Engineer: The target is an ABM domain-containing protein from Microbacteriaceae: MGGAPLIAKMVLLTVRDDRRNELLALLEATRVASTREPGTLQWQLHDDSDDPTTLALYESFLNENAVEEHDRSAAAIALVAAFDDCLAAPPIVHLLHTRQTGT

The starting design is an 84-residue minibinder: MARRRRRRRRRSKREERERKRLIRRIRKLIRKAAKVGDDNLVEFLEGFLKIMENNNDDFPVDEYEKLLEKIIELFNKRLKEQSR

How does it sit?

Analyst: All structures and outcomes here are computed predictions, with no measurement behind them. The binder lays helices 2 and 3 against a mostly helical face of the target. Binder L41, F44, F48, L67, I71 and F75 cover a nonpolar patch that includes target L26, A29, A74 and A78. Around it, binder E43 forms a salt bridge with target R36, and binder K70 with target D85. Binder N40, Y64 and K70 also hydrogen-bond to the target's backbone.

Engineer: Is binding increased, decreased or unchanged by R78A?

Analyst: Greatly decreased, in the prediction. Binder R78, on helix 3, only grazes target R72, S73, A74 and I77, yet the alanine mutant cannot be placed reliably on the target. Such light contacts do not explain so large a loss.

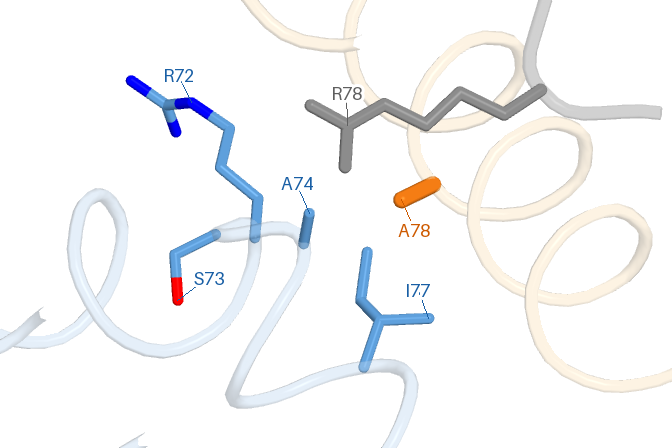
R78A laid onto the starting pose near target R72, S73, A74 and I77, with the old side chain gray, the new one orange and target residues blue. Only one of the repeated predictions is pictured each time, with dashes for its possible hydrogen bonds; the discussion ignores those that don't recur across predictions.

Engineer: What is the outcome of N40S+K70L+R78A for complex formation?

Analyst: It is predicted to be strongly disfavoured, with no dependable pose. Binder N40, on helix 2, normally bonds to the backbone of target A74. Leucine at binder position 70 can reproduce neither the bridge to target D85 nor the bond to target A81. However, R78A is very damaging alone, so the other replacements cannot be judged. The start remains the best design so far.

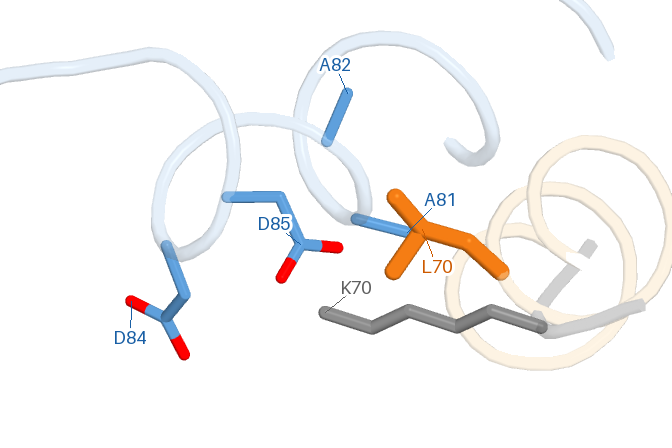
K70L laid onto the starting pose, with target A81, A82, D84 and D85.

Engineer: Does N40S+G47A+K66R weaken or strengthen binding?

Analyst: It strengthens predicted binding, making this the best design so far. On helix 2, binder S40 keeps the backbone bond to target A74 but leaves target S73. Binder A47 rests against target A29 and V32, where glycine makes no lasting contact. On helix 3, binder K66 only brushes target D85, while the arginine lies near the similarly charged target R19. Alanine plausibly fills a small gap and steadies its helix, but no single replacement can take the credit.

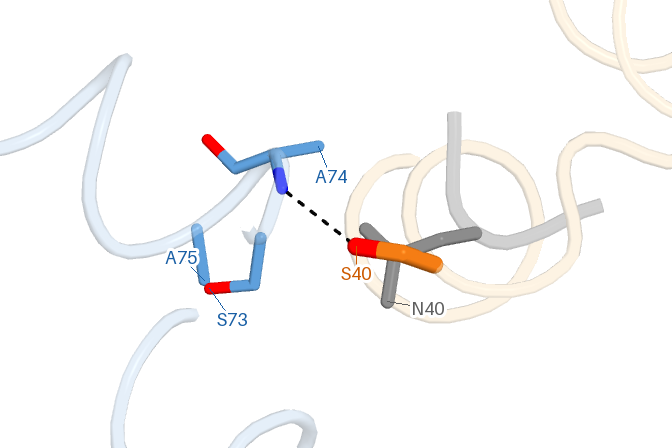
N40S beside target S73, A74 and A75.

Engineer: What does I51V do to affinity?

Analyst: It raises predicted affinity and is carried forward. Binder I51, on helix 2, contacts target E28 and A29. Valine keeps both and adds target A25, so the shorter side chain may let the helices nest more comfortably.

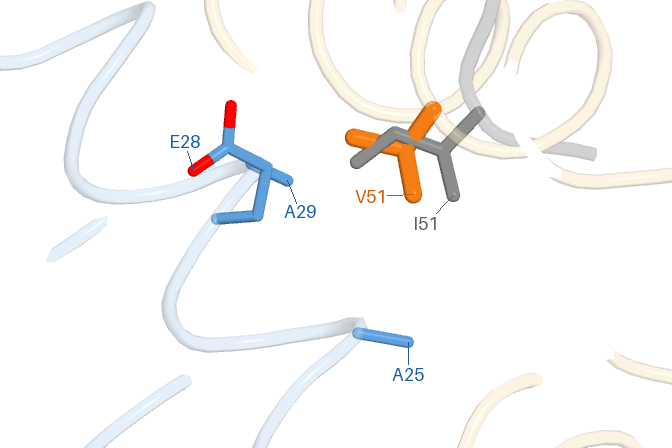
I51V with target A25, E28 and A29.

Engineer: Suppose someone swaps in A47V. Is that an upgrade?

Analyst: No, a large predicted downgrade. Valine meets the same target A29 and V32 as binder A47 does. It probably crowds a tight space without gaining a partner, and its branched side chain is also less suited to a helix.

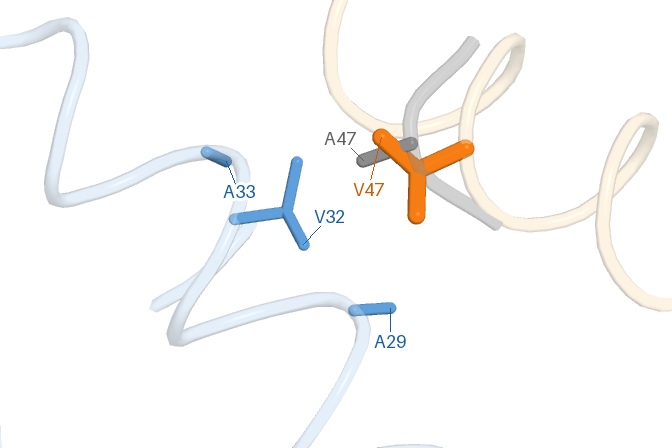
A47V facing target A29, V32 and A33.

Engineer: Would you keep the E63R+R66W+L67H mutant or drop it?

Analyst: Drop it; predicted binding suffers badly. All three sit on helix 3. Binder position 63 trades a hydrogen bond to target N21 for bridges to target E22 and D85, close to the positive target R19. Binder position 66 loses its bridge to target E22 and lies against target D85. Binder H67 bonds to target E22 but lacks leucine's contacts with target A82 and C86. Binder K70 also loses its bridge and backbone bond. The new polar contacts apparently do not repay these losses.

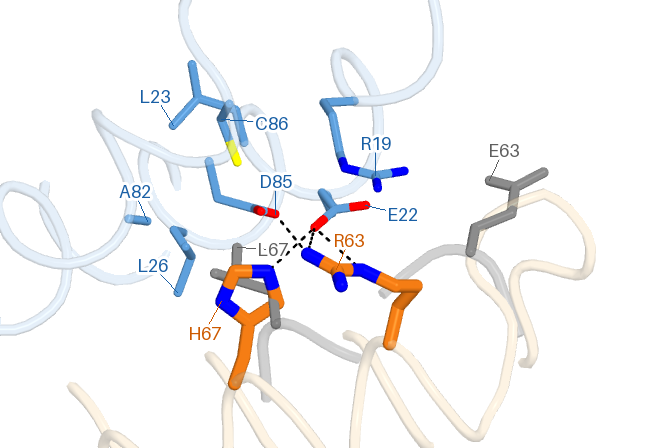
L67H and E63R among target R19, E22, L26, A82, D85 and C86.

Engineer: How would you classify the effect of F44H+Y64F+R78E on binding?

Analyst: Sharply decreased, by prediction, and no trustworthy pose emerges. In the best design so far, binder F44 spans target L26, A29, A74, A75 and A78, binder Y64 meets target E22 and A25, and binder R78 skims the edge. A polar histidine in that nonpolar centre is a likely cause, although the lost hydroxyl and reversed charge may contribute.

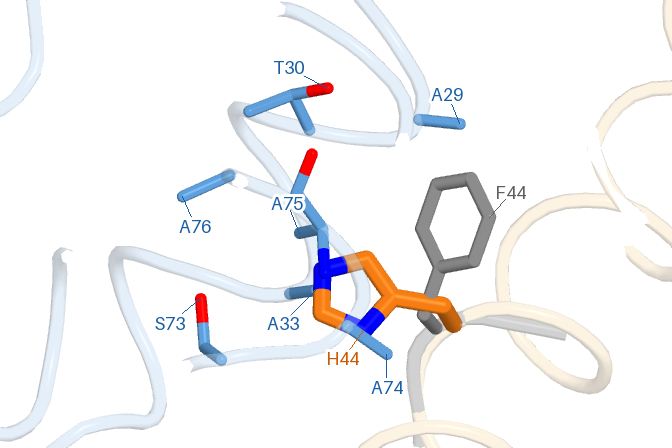
F44H laid onto the earlier pose, with target A29, A33, A74 and A75.

Engineer: What do you predict for complex formation with R4N?

Analyst: It is predicted to be essentially unaffected. Binder position 4 lies in a loop, where neither residue holds a target contact. The replacement is not carried forward.

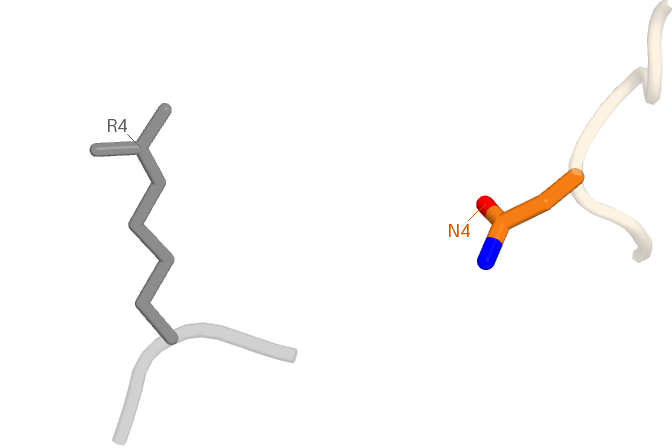
R4N, with the old binder laid onto the new pose and no target residue close enough to draw.

Engineer: Is binding weaker or stronger with F75V?

Analyst: Weaker, as modelled. Binder F75, on helix 3, covers target A74 and A78, and valine appears too short to reach them. Binder L74 and R78 pick up contacts there, but seemingly cannot substitute for the ring, and binder F48 loses target L26.

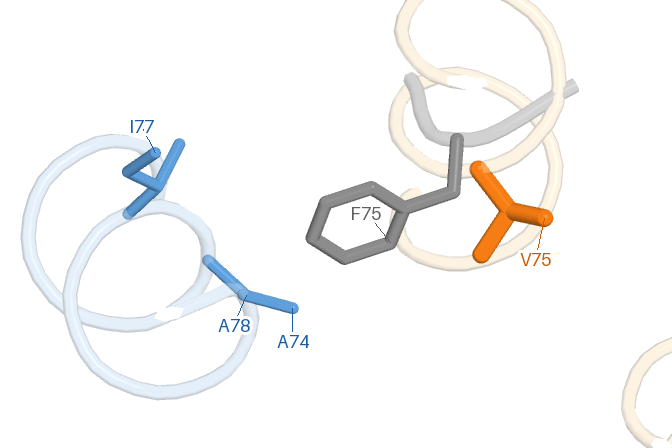
F75V with target A74, I77 and A78.

Engineer: What does the binder's R19I do to affinity?

Analyst: It raises computed affinity, giving a new best design so far. Neither residue at this helix 1 position steadily touches the target, so direct contacts do not explain the gain. Elsewhere, binder L74 gains target A78 and binder F44 loses target L26. Binder K70 exchanges its backbone bond to target A81 for a bridge to target E22, near target R19.

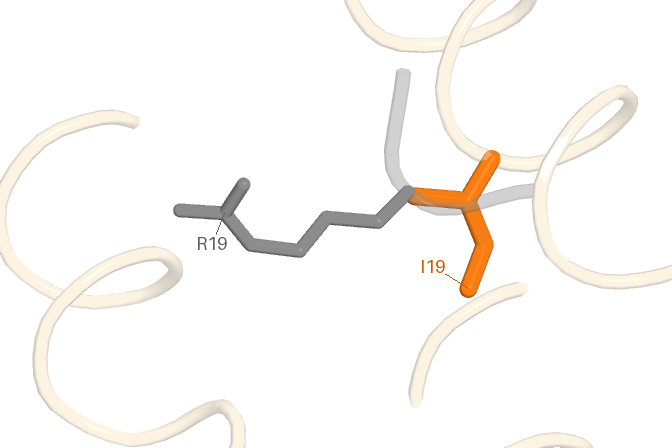
Binder R19I, with no target residue near enough to show.

Engineer: Would swapping in F59Y be an upgrade?

Analyst: No, a steep downgrade in predicted binding. Binder F59, in a loop, lies against target N21 and A25, and tyrosine keeps only the former. Among other shifts, binder K70 loses its bridge to target E22. The added hydroxyl may prevent the ring from seating properly.

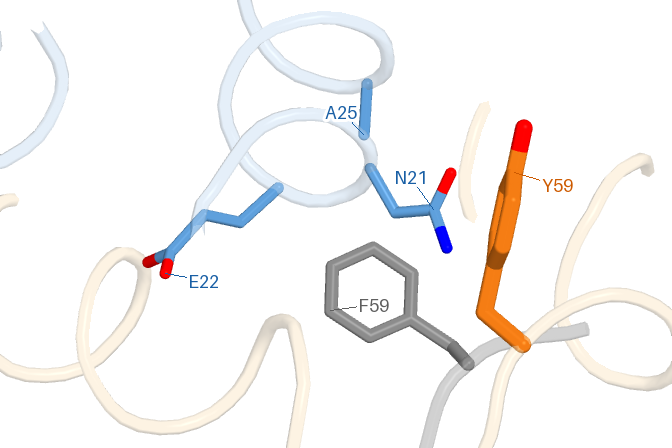
F59Y beside target N21, E22 and A25.

Engineer: Keep or drop Y64F?

Analyst: Drop it; binding is expected to suffer. In the best design so far, binder Y64 on helix 3 no longer has a persistent target contact, and phenylalanine makes none either. The contacts leave this loss unexplained.

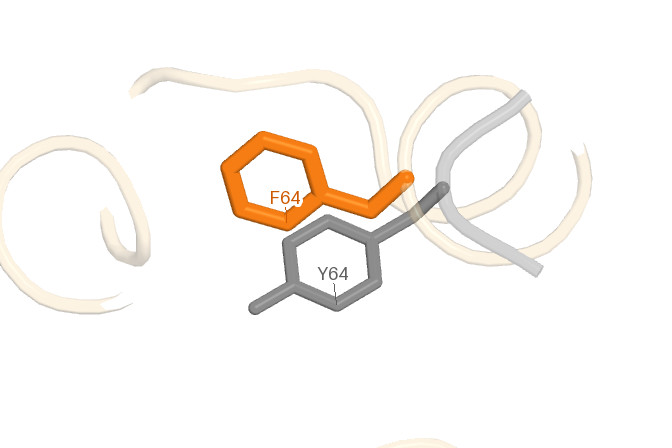
Y64F, with no target residue within drawing range.

Engineer: Does L41T leave binding increased, decreased or unchanged?

Analyst: About unchanged in the prediction, so leucine stays. Binder L41, on helix 2, rests on target A74, which threonine merely brushes, while binder L74 gains target A81. This position seems able to tolerate a smaller, more polar residue.

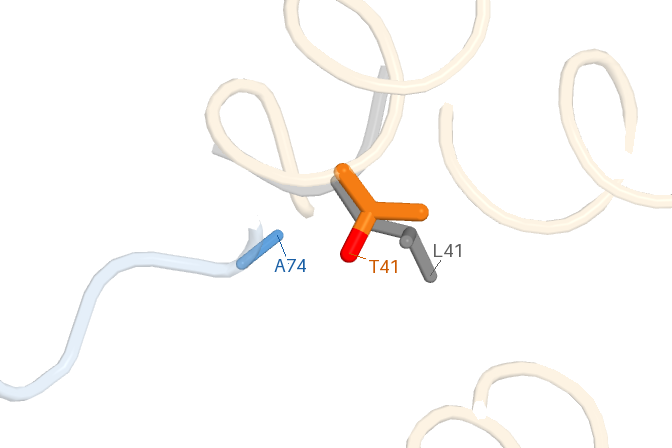
L41T next to target A74.

Engineer: How does complex formation fare with K50E?

Analyst: It is predicted to be heavily disfavoured. Binder K50, on helix 2, has no regular target partner, whereas glutamate forms a salt bridge with target R36. However, binder E43 stops lying against that arginine, and binder F48 loses target L26. A second acid may compete for target R36 and disturb the existing fit.

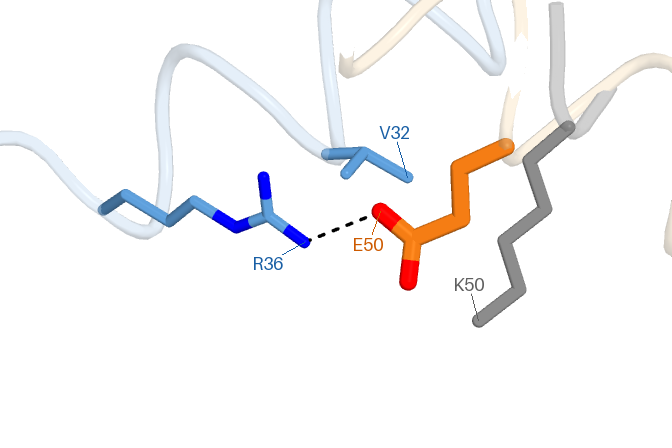
K50E with target V32 and R36.

Engineer: Does N56E+F59Y+L67I strengthen or weaken binding?

Analyst: It greatly weakens modelled binding. Binder position 56, on helix 2, has no stable target contact either way, and binder I67 keeps leucine's contacts with target E22 and L26. Binder Y59 again loses target A25. Since F59Y is very costly alone, it could account for the result.

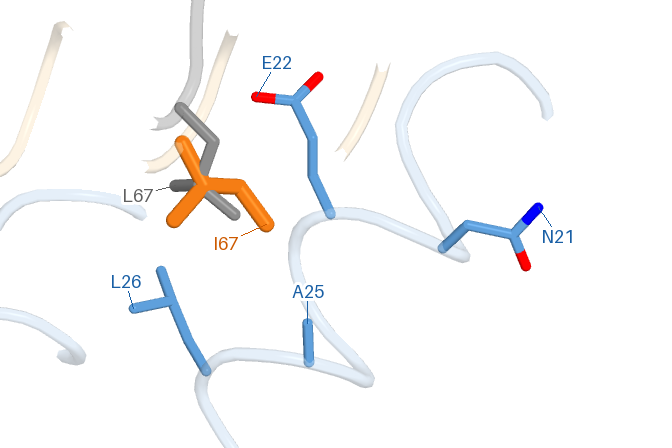
L67I near target N21, E22, A25 and L26.

Engineer: What happens to affinity with N56E+L67I+K70L?

Analyst: Predicted affinity falls a long way. Binder E56 still has no target partner, and binder I67 now meets only target L26. Binder L70 touches target A82 but gives up lysine's bridges to target E22 and D85. Losing that charge pairing is a plausible cause, though none of these replacements appears alone.

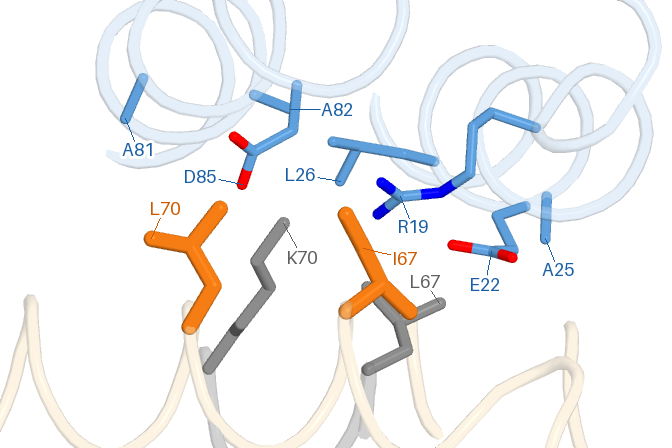
K70L and L67I with target R19, E22, L26, A82 and D85.

Engineer: Suppose V51I goes in. Is that an upgrade?

Analyst: No, a major predicted downgrade. Restoring the binder's isoleucine keeps target E28 and A29 but loses target A25, and binder K70 loses its bridge to target E22. This mirrors I51V and supports the idea that valine fits this spot better.

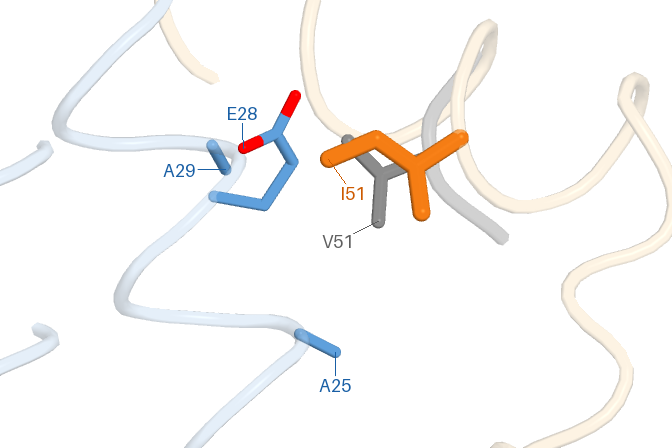
V51I facing target A25, E28 and A29.

Engineer: Which design is best overall?

Analyst: The one carrying R19I+N40S+G47A+I51V+K66R, which has a confidently modelled interface and is predicted to bind far better than the start: MARRRRRRRRRSKREEREIKRLIRRIRKLIRKAAKVGDDSLVEFLEAFLKVMENNNDDFPVDEYERLLEKIIELFNKRLKEQSR

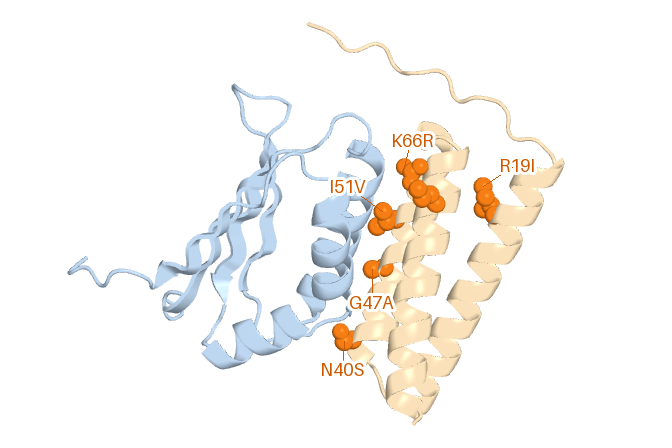
The whole final complex, with the target pale blue, the binder pale orange and side chains that differ from the start as orange spheres.

Engineer: What does this target want from a binder?

Analyst: The predictions favour large nonpolar side chains over its alanine-rich face. Binder F44, F48, L67, L74 and F75 cover target L26, A29, A74 and A78, while binder F59 covers target N21 and A25. Where helix 2 passes target A25, A29 and V32, they favour small ones: alanine at binder position 47 and valine at 51.

Around that core, the favoured design hydrogen-bonds binder S40 to the backbone of target A74 and binder E63 to target N21. It pairs binder E43 with target R36, and binder K70 with target E22 and D85. Binder I19, Y64 and R78 are also preferred, for reasons the contacts leave unclear.

On the binder, the predictions argue against extra bulk at 47 or 51, a hydroxyl on the ring at 59, a short side chain at 75, and glutamate at 50, even though it adds a salt bridge.